Biochemist: The target is 30S ribosomal protein S14 from Bifidobacterium callimiconis: MTWEKSNEEYQNTVSTFPFTLRNGDSFPNNMSDDGGKSTLYAEGWGQDQAYFYWECSTERYILDNHQTDSAGTQEALNDLRKMTETNWYKTYIEDPDNNFVNDVITPAGLGDVSMLQEFYQSDCIWYRKINNIN

The starting design is an 81-residue minibinder: MTKEEMIEKVKEYLKKYLGIDLEITDFKDDDKKYTVTAKNYPYFKAIISIDDLIEFAKENNKDDLVKELKEAVKEYEENNK

Predicted structure:
């Protein structure tokens, strides 16, 4: 699909998004256009952008607050687990063994956020750029 | 032509005409909406409509790619009536 059609997919996903952003964050009005207008966008790319922006907001909260806000951290981890149960995740994410829950969420619930930190560093570049975070 | 043959043709054509080396893992016929699924490193699935790929090829003056994709779809349809 075109960037314009992919961005419509993004905006529709944002408008019905089932989870709450954290940190006082808000969704950008548009998805990134770094790929340019003549790029072929896969189906679901706009959904991916919305879900990853939210995921990154949620991961940032956990990384910043897990030592000082146990209840808020557990609520955030529960939302990440619910993310893995969405139609979006089942359609567009290759995780048949539930490795994100087993290797990232469960350890973070026990205080080991090392894998969550790695995902945040690798997958949240656009989120960090939008929010002026290193 | 089989689903497996469509997968190999699309993979071959993307490499040949666009220089794109994708791991195509599936081909789907959903009421004549044709899609391929590509594994997008590290864990994403890219779902690519064949019609969108043809339009992209037209917009980029890849006439041979347009022709080969249309012929592949026609051959698939003839074998799956």
């Amino acid at each position: 699909m075109t960037w314009e059609k992919s961005n419509e997919e993004y905006q529709n996903t944002v408008s019905t998004f089932p989870f709450t952003l954290r940190n006082g964050d808000s969704f950008p009005n548009n998805m990134s256009d770094d790929g340019g207008k003549s790029t072929l966008y896969a189906e679901g790319w706009g959904q991916d952008q919305a879900y990853f922006y939210w995921e990154c907001s949620t991961e940032r909260y956990i990384l910043d607050n897990h030592q000082t806000d146990s209840a808020g951290t557990q609520e955030a981890l529960n939302d990440l687990r619910k993310m893995t149960e969405t139609n979006w995740y089942k359609t567009y994410i290759e995780d048949p063994d539930n490795n994100f829950v087993n290797d990232v969420i469960t350890p973070a619930g026990l205080g080991d956020v090392s894998m969550l930190q790695e995902f945040y560093q690798s997958d949240c570049i656009w989120y960090r750029k939008i929010n002026n975070i290193n | 032509m089989t689903k497996e043959e469509m997968i190999e043709k699309v993979k071959e054509y993307l490499k040949k005409y666009l220089g794109i080396d994708l791991e195509i893992t599936d081909f789907k016929d959903d009421d004549k909406k044709y899609t391929v699924t590509a594994k997008n490193y590290p864990y994403f699935k890219a779902i690519i409509s064949i019609d969108d790929l043809i339009e992209f090829a037209k917009e980029n003056n890849k006439d041979d790619l347009v022709k080969e994709l249309k012929e592949a779809v026609k051959e698939y349809e003839e074998n799956n009536k």

Where do they meet?

Structural biologist: The binder's third strand and the preceding loop form backbone hydrogen bonds with target E43, Y92 and E94 and cover target F52 and I93. Its second helix meets target M1, T39 and L40. Every structure and outcome here is computed, without experimental confirmation.

Biochemist: Take Y43L/F44L/K45G/N60G. Both aromatics cover target F52 and I93, K45 pairs with target E94, and N60 has no steady contact. Is binding tightened or loosened?

Structural biologist: Greatly loosened, by the prediction, with no reliable placement of the binder. Stripping three adjacent interface side chains probably removes too much.

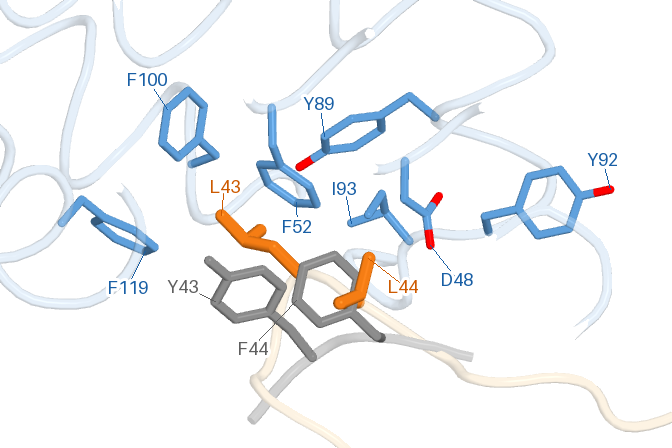
Y43L/F44L near target F52 and I93, with old side chains gray, new ones orange and target residues blue. Dashes in these pictures mark polar contacts in a single prediction; the text follows the consensus of the predictions, so the two can differ.

Biochemist: In E23D/F44L/I47F, E23 is off the interface, F44 touches target D48, F52 and I93, and I47 touches target E43 and Y92. Affinity-enhancing or reducing?

Structural biologist: Expected to be neither, so the baseline stays. L44 keeps only target F52, while F47 lies against target T91 and Y92. A loss and a gain may cancel.

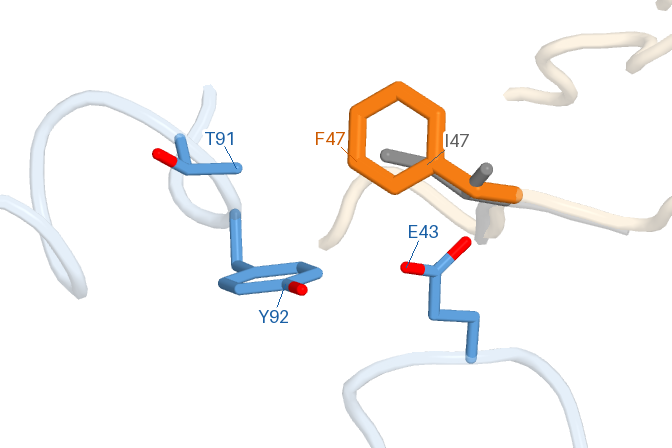
I47F beside target E43, T91 and Y92.

Biochemist: D31G/I47F/A72L combines that same strand substitution with two at noncontacting positions. Does it damage binding?

Structural biologist: No, predicted binding improves, and this becomes the baseline. F47 again reaches target T91, and binder I48 gains target A42. The broader ring may suit that surface, but its contribution isn't isolated.

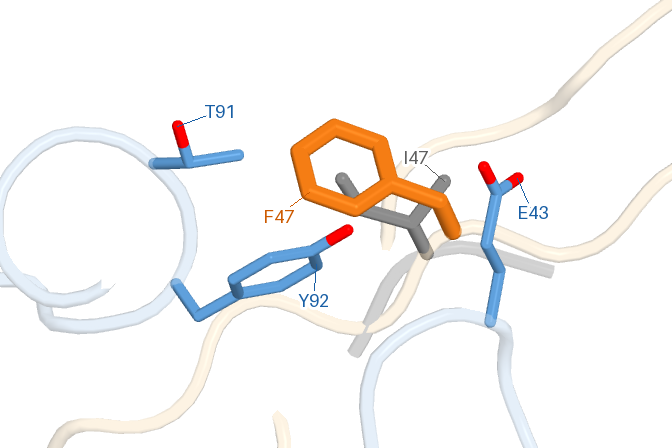
I47F with target E43, T91 and Y92.

Biochemist: Binder K39 grazes target E94, while N40 and S49 have no steady partners. Would K39R/N40L/S49P make the complex more or less stable?

Structural biologist: Less stable in the model. R39 forms a salt bridge with target E94 and P49 brushes target E43, but binder I48 loses target A42, perhaps reflecting a shifted strand.

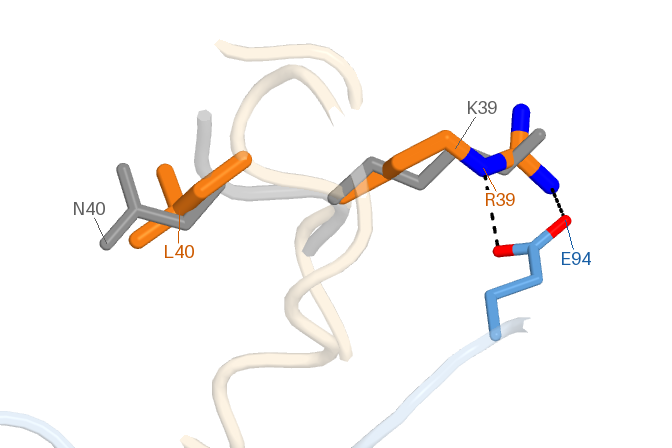
K39R/N40L with target E94.

Biochemist: K39F/D52T/L53M alters K39 again, plus D52, hydrogen-bonded to target M1's backbone, and L53, which skims target L40. Tighter or looser?

Structural biologist: Predicted looser. F39 rests on target E94 and T52 bonds to target E43, but the M1 hydrogen bond goes. Binder K33 also loses target E43, and Y43 loses target F52. Those losses seemingly outweigh the gains.

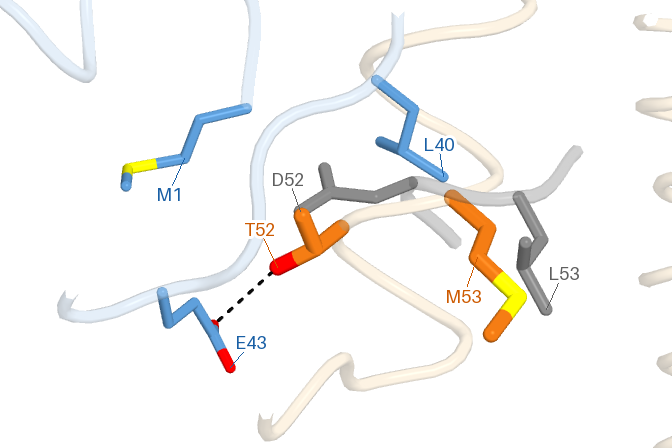
D52T/L53M near target M1, L40 and E43.

Biochemist: In N40L/F44L/S49P/N60Q, only F44 starts with steady contacts, around target F52. Should affinity rise or fall?

Structural biologist: It's expected to rise, giving a new baseline. L44 meets target F52 and Y92, P49 sits against target E43, and binder L40 and Q60 brush target W45 and S38, respectively. Binder K45 regains its salt bridge, and L53 settles onto target L40. Three of these substitutions appear in earlier mutants that bring no gain, so context probably matters.

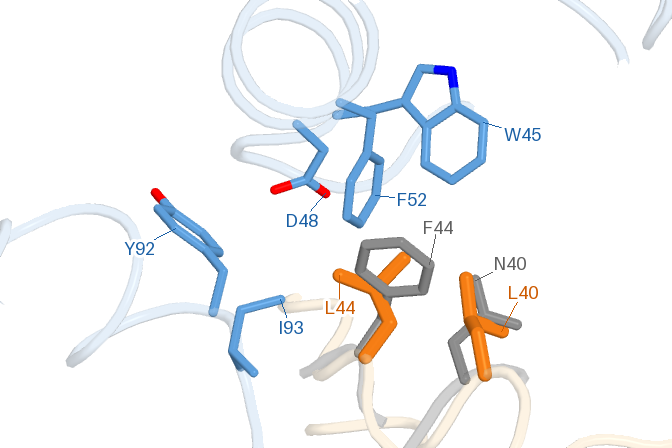
F44L/N40L near target W45, F52 and Y92.

Biochemist: Binder K45 bonds to the backbone of target T91 and Y92 and pairs with target E94. A46 and Q60 lightly touch target A42 and S38. Does K45M/A46Y/Q60T harm binding?

Structural biologist: Predicted binding suffers badly, and no dependable arrangement emerges. Methionine cannot form lysine's salt bridge, and tyrosine may crowd the strand.

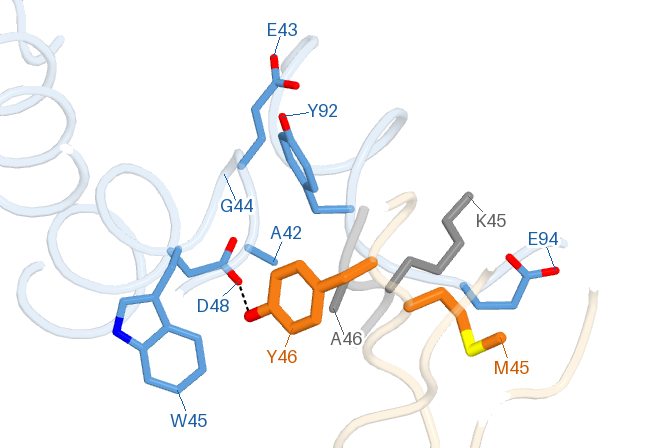
K45M/A46Y near target A42, Y92 and E94.

Biochemist: K45Y/A46K/D52N changes the same strand pair, plus the aspartate holding target M1. More stable or less?

Structural biologist: Far less, computationally, with no trustworthy contacts to inspect. Losing the positive charge beside target E94 is again a suspect.

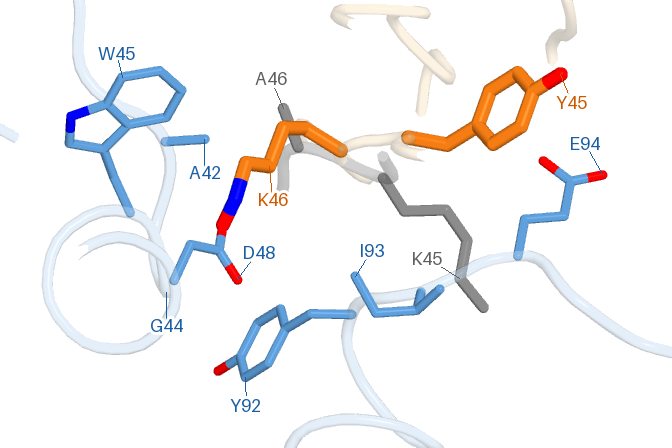
K45Y/A46K near target A42, Y92 and E94.

Biochemist: Binder K33 pairs with target E43, which P49 also touches. Y43 contacts target F52 and hydrogen-bonds to target D123. Does K33V/Y43H/P49L tighten or loosen binding?

Structural biologist: It loosens sharply in the model. L49 still touches target E43, but V33 loses the salt bridge. H43 keeps the backbone bond to target E94 while missing F52 and D123, suggesting that tyrosine's reach matters.

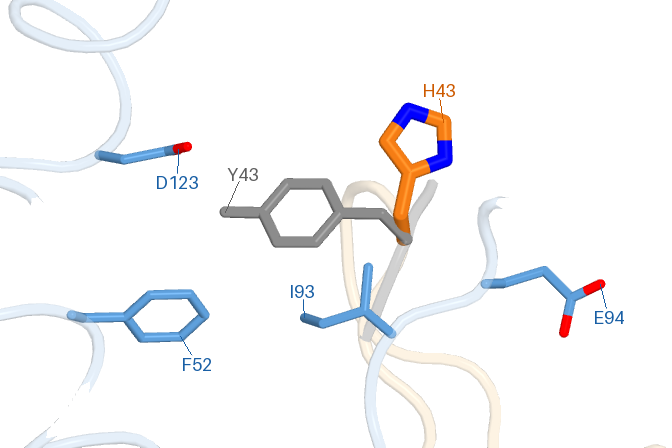
Y43H with target F52, E94 and D123.

Biochemist: K33N/L44H/F47W replaces that same lysine, the leucine against target F52 and Y92, and the ring against target T91 and Y92. Enhancing or reducing?

Structural biologist: Expected to be strongly reducing, and the binder's position becomes uncertain. Lost charge, a polar histidine in a hydrophobic patch, or tryptophan's bulk could each contribute.

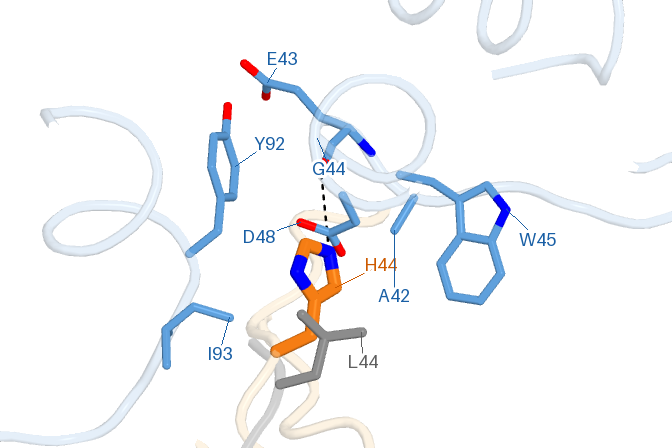
L44H near target D48, Y92 and I93.

Biochemist: Binder Y43 and L44 share target F52, and D52 holds target M1. Is Y43H/L44M/D52P damaging?

Structural biologist: Severely, the prediction says, leaving no convincing docked structure. Proline removes the hydrogen-bonding carboxylate and may distort the second helix, while histidine may again fall short.

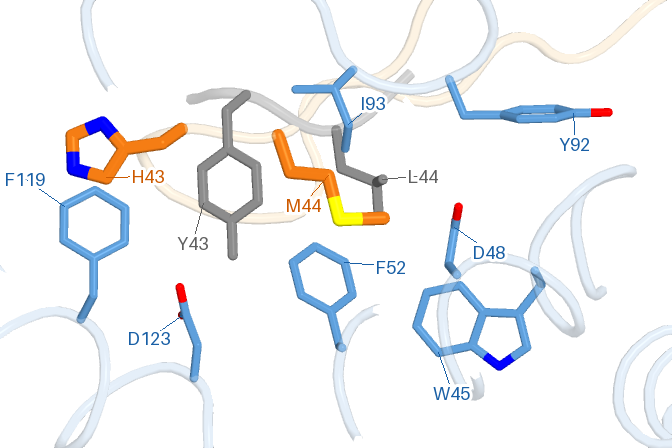
Y43H/L44M near target F52, Y92 and D123.

Biochemist: F47L/D52E/F56Y changes the partners of target T91 and Y92, of M1, and of T39 and L40, respectively. What happens to the complex's stability?

Structural biologist: Modelled stability drops steeply. L47 loses target T91, and binder L53 leaves target L40. E52 keeps its bond, and Y56 adds one to target S38's backbone. Losing the ring at 47 may matter, though these modest changes hardly explain so large a drop.

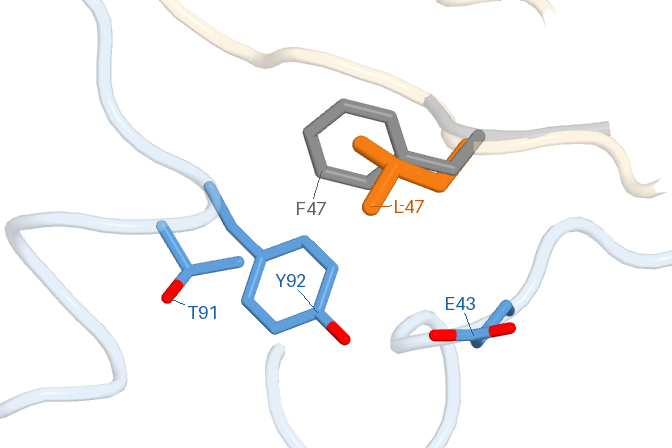
F47L beside target E43, T91 and Y92.

Biochemist: T37I/K39R/E78K affects the second strand and third helix, at positions now without steady target contacts. Tightened or loosened?

Structural biologist: Tightened, as predicted, and the mutant becomes the baseline. None of the new residues engages the target, and binder L53 loses target L40, so contacts don't explain the gain.

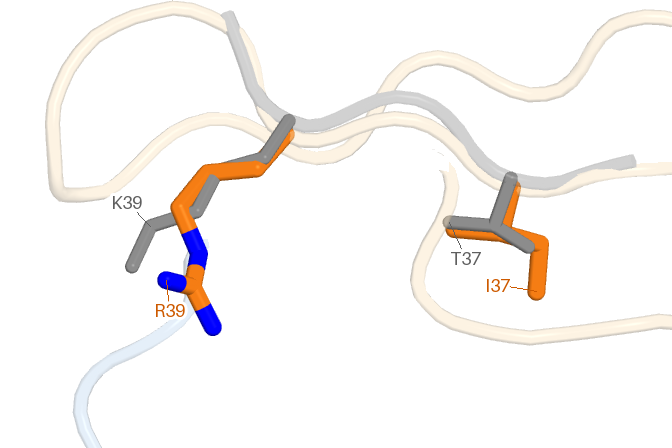
T37I/K39R, with no target residue close enough to draw.

Biochemist: Consider Y43D/K45R/F56L. Y43 reaches target F52 and D123, K45 pairs with target E94, and F56 covers target T39 and L40. Is affinity enhanced or reduced?

Structural biologist: Expected to be reduced. R45 adds bonds to the backbone of target K90 and I93 but lacks the salt bridge. D43 retains only its backbone bond, and L56 loses target T39. Extra hydrogen bonds apparently cannot compensate, and aspartate may repel target D123.

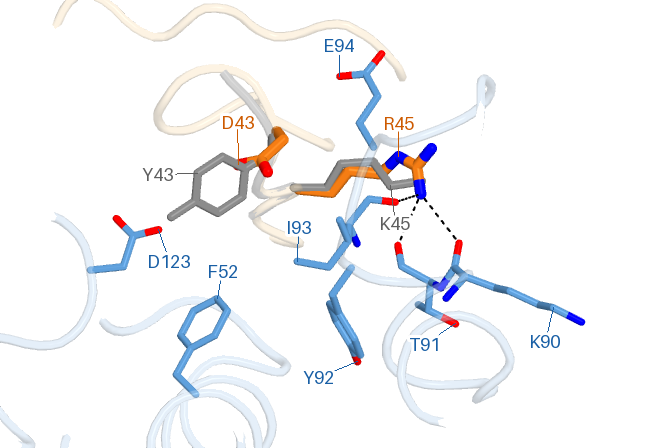
Y43D/K45R near target F52, K90, E94 and D123.

Biochemist: Binder L40 and A46 graze target W45 and A42, and F56 covers target T39 and L40. Does L40Q/A46L/F56Y hurt?

Structural biologist: No, predicted binding is about level, so the baseline stands. L46 presses against target A42 and W45, while Q40 and Y56 preserve the earlier contacts. These positions seem to allow some variation.

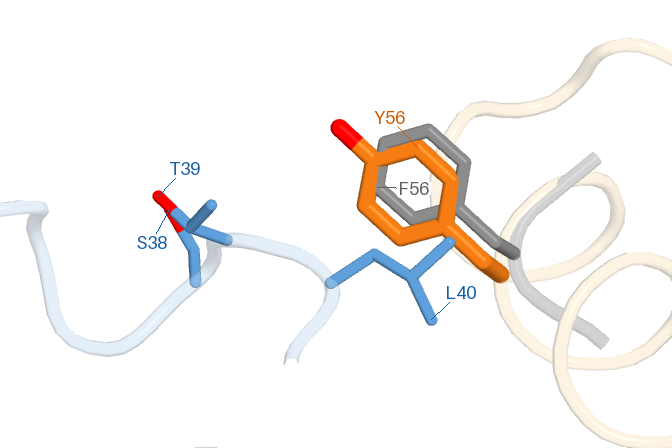
F56Y beside target S38, T39 and L40.

Biochemist: D30E/Y41N/N79E changes a loop, the second strand and the third helix, all at noncontacting positions. Would the complex be more or less stable?

Structural biologist: More stable in the model, so these are kept. The new residues stay off the interface, although binder K45 gains packing against target E94. Any benefit is probably indirect.

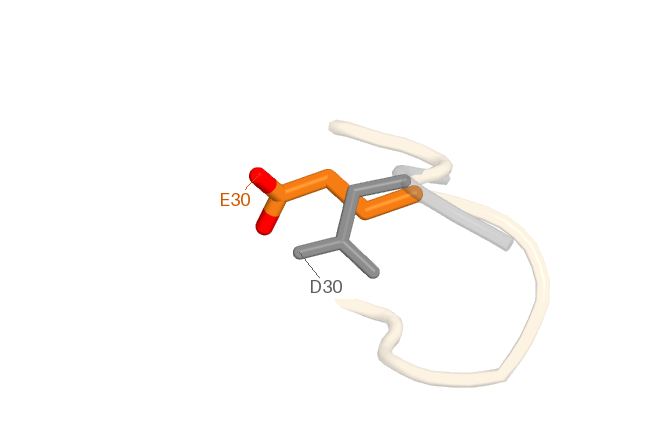
D30E, with no target residue close enough to draw.

Biochemist: Which design comes out best overall?

Structural biologist: That one, predicted to bind far better than the start, with a confidently modelled interface. It carries D30E/D31G/T37I/K39R/N40L/Y41N/F44L/I47F/S49P/N60Q/A72L/E78K/N79E.

Its sequence is: MTKEEMIEKVKEYLKKYLGIDLEITDFKDEGKKYTVIARLNPYLKAFIPIDDLIEFAKEQNKDDLVKELKELVKEYEKENK

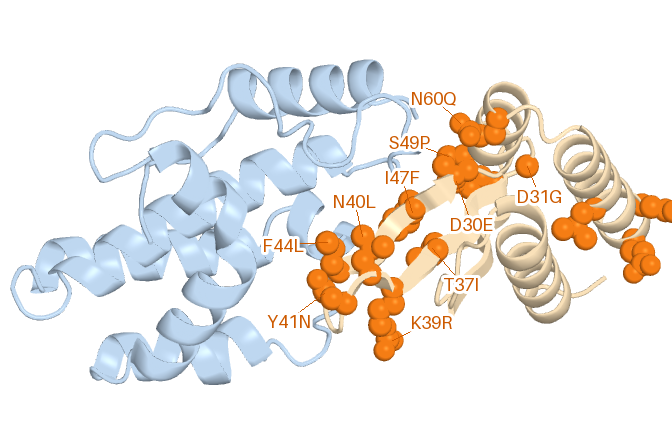
The final complex, with the target pale blue, the binder pale orange and side chains differing from the start as orange spheres.

Biochemist: So what does this target want from a binder?

Structural biologist: The predictions favor a strand and loop hydrogen-bonded to the backbone of target E43, Y92 and E94, with lysines at binder 33 and 45 complementing those glutamates. They favor tyrosine at 43 to span target F52 and D123, leucine or phenylalanine at 44 against target F52, and phenylalanine at 47 over target T91 and Y92. Proline fits at 49 in the right company, aspartate at 52 holds target M1's backbone, and an aromatic at 56 covers target T39 and L40.

They disfavor mutants that replace either lysine, shorten 43, make 44 polar, put leucine or tryptophan at 47, or replace aspartate 52. Because the substitutions come in groups, each individual preference remains an inference.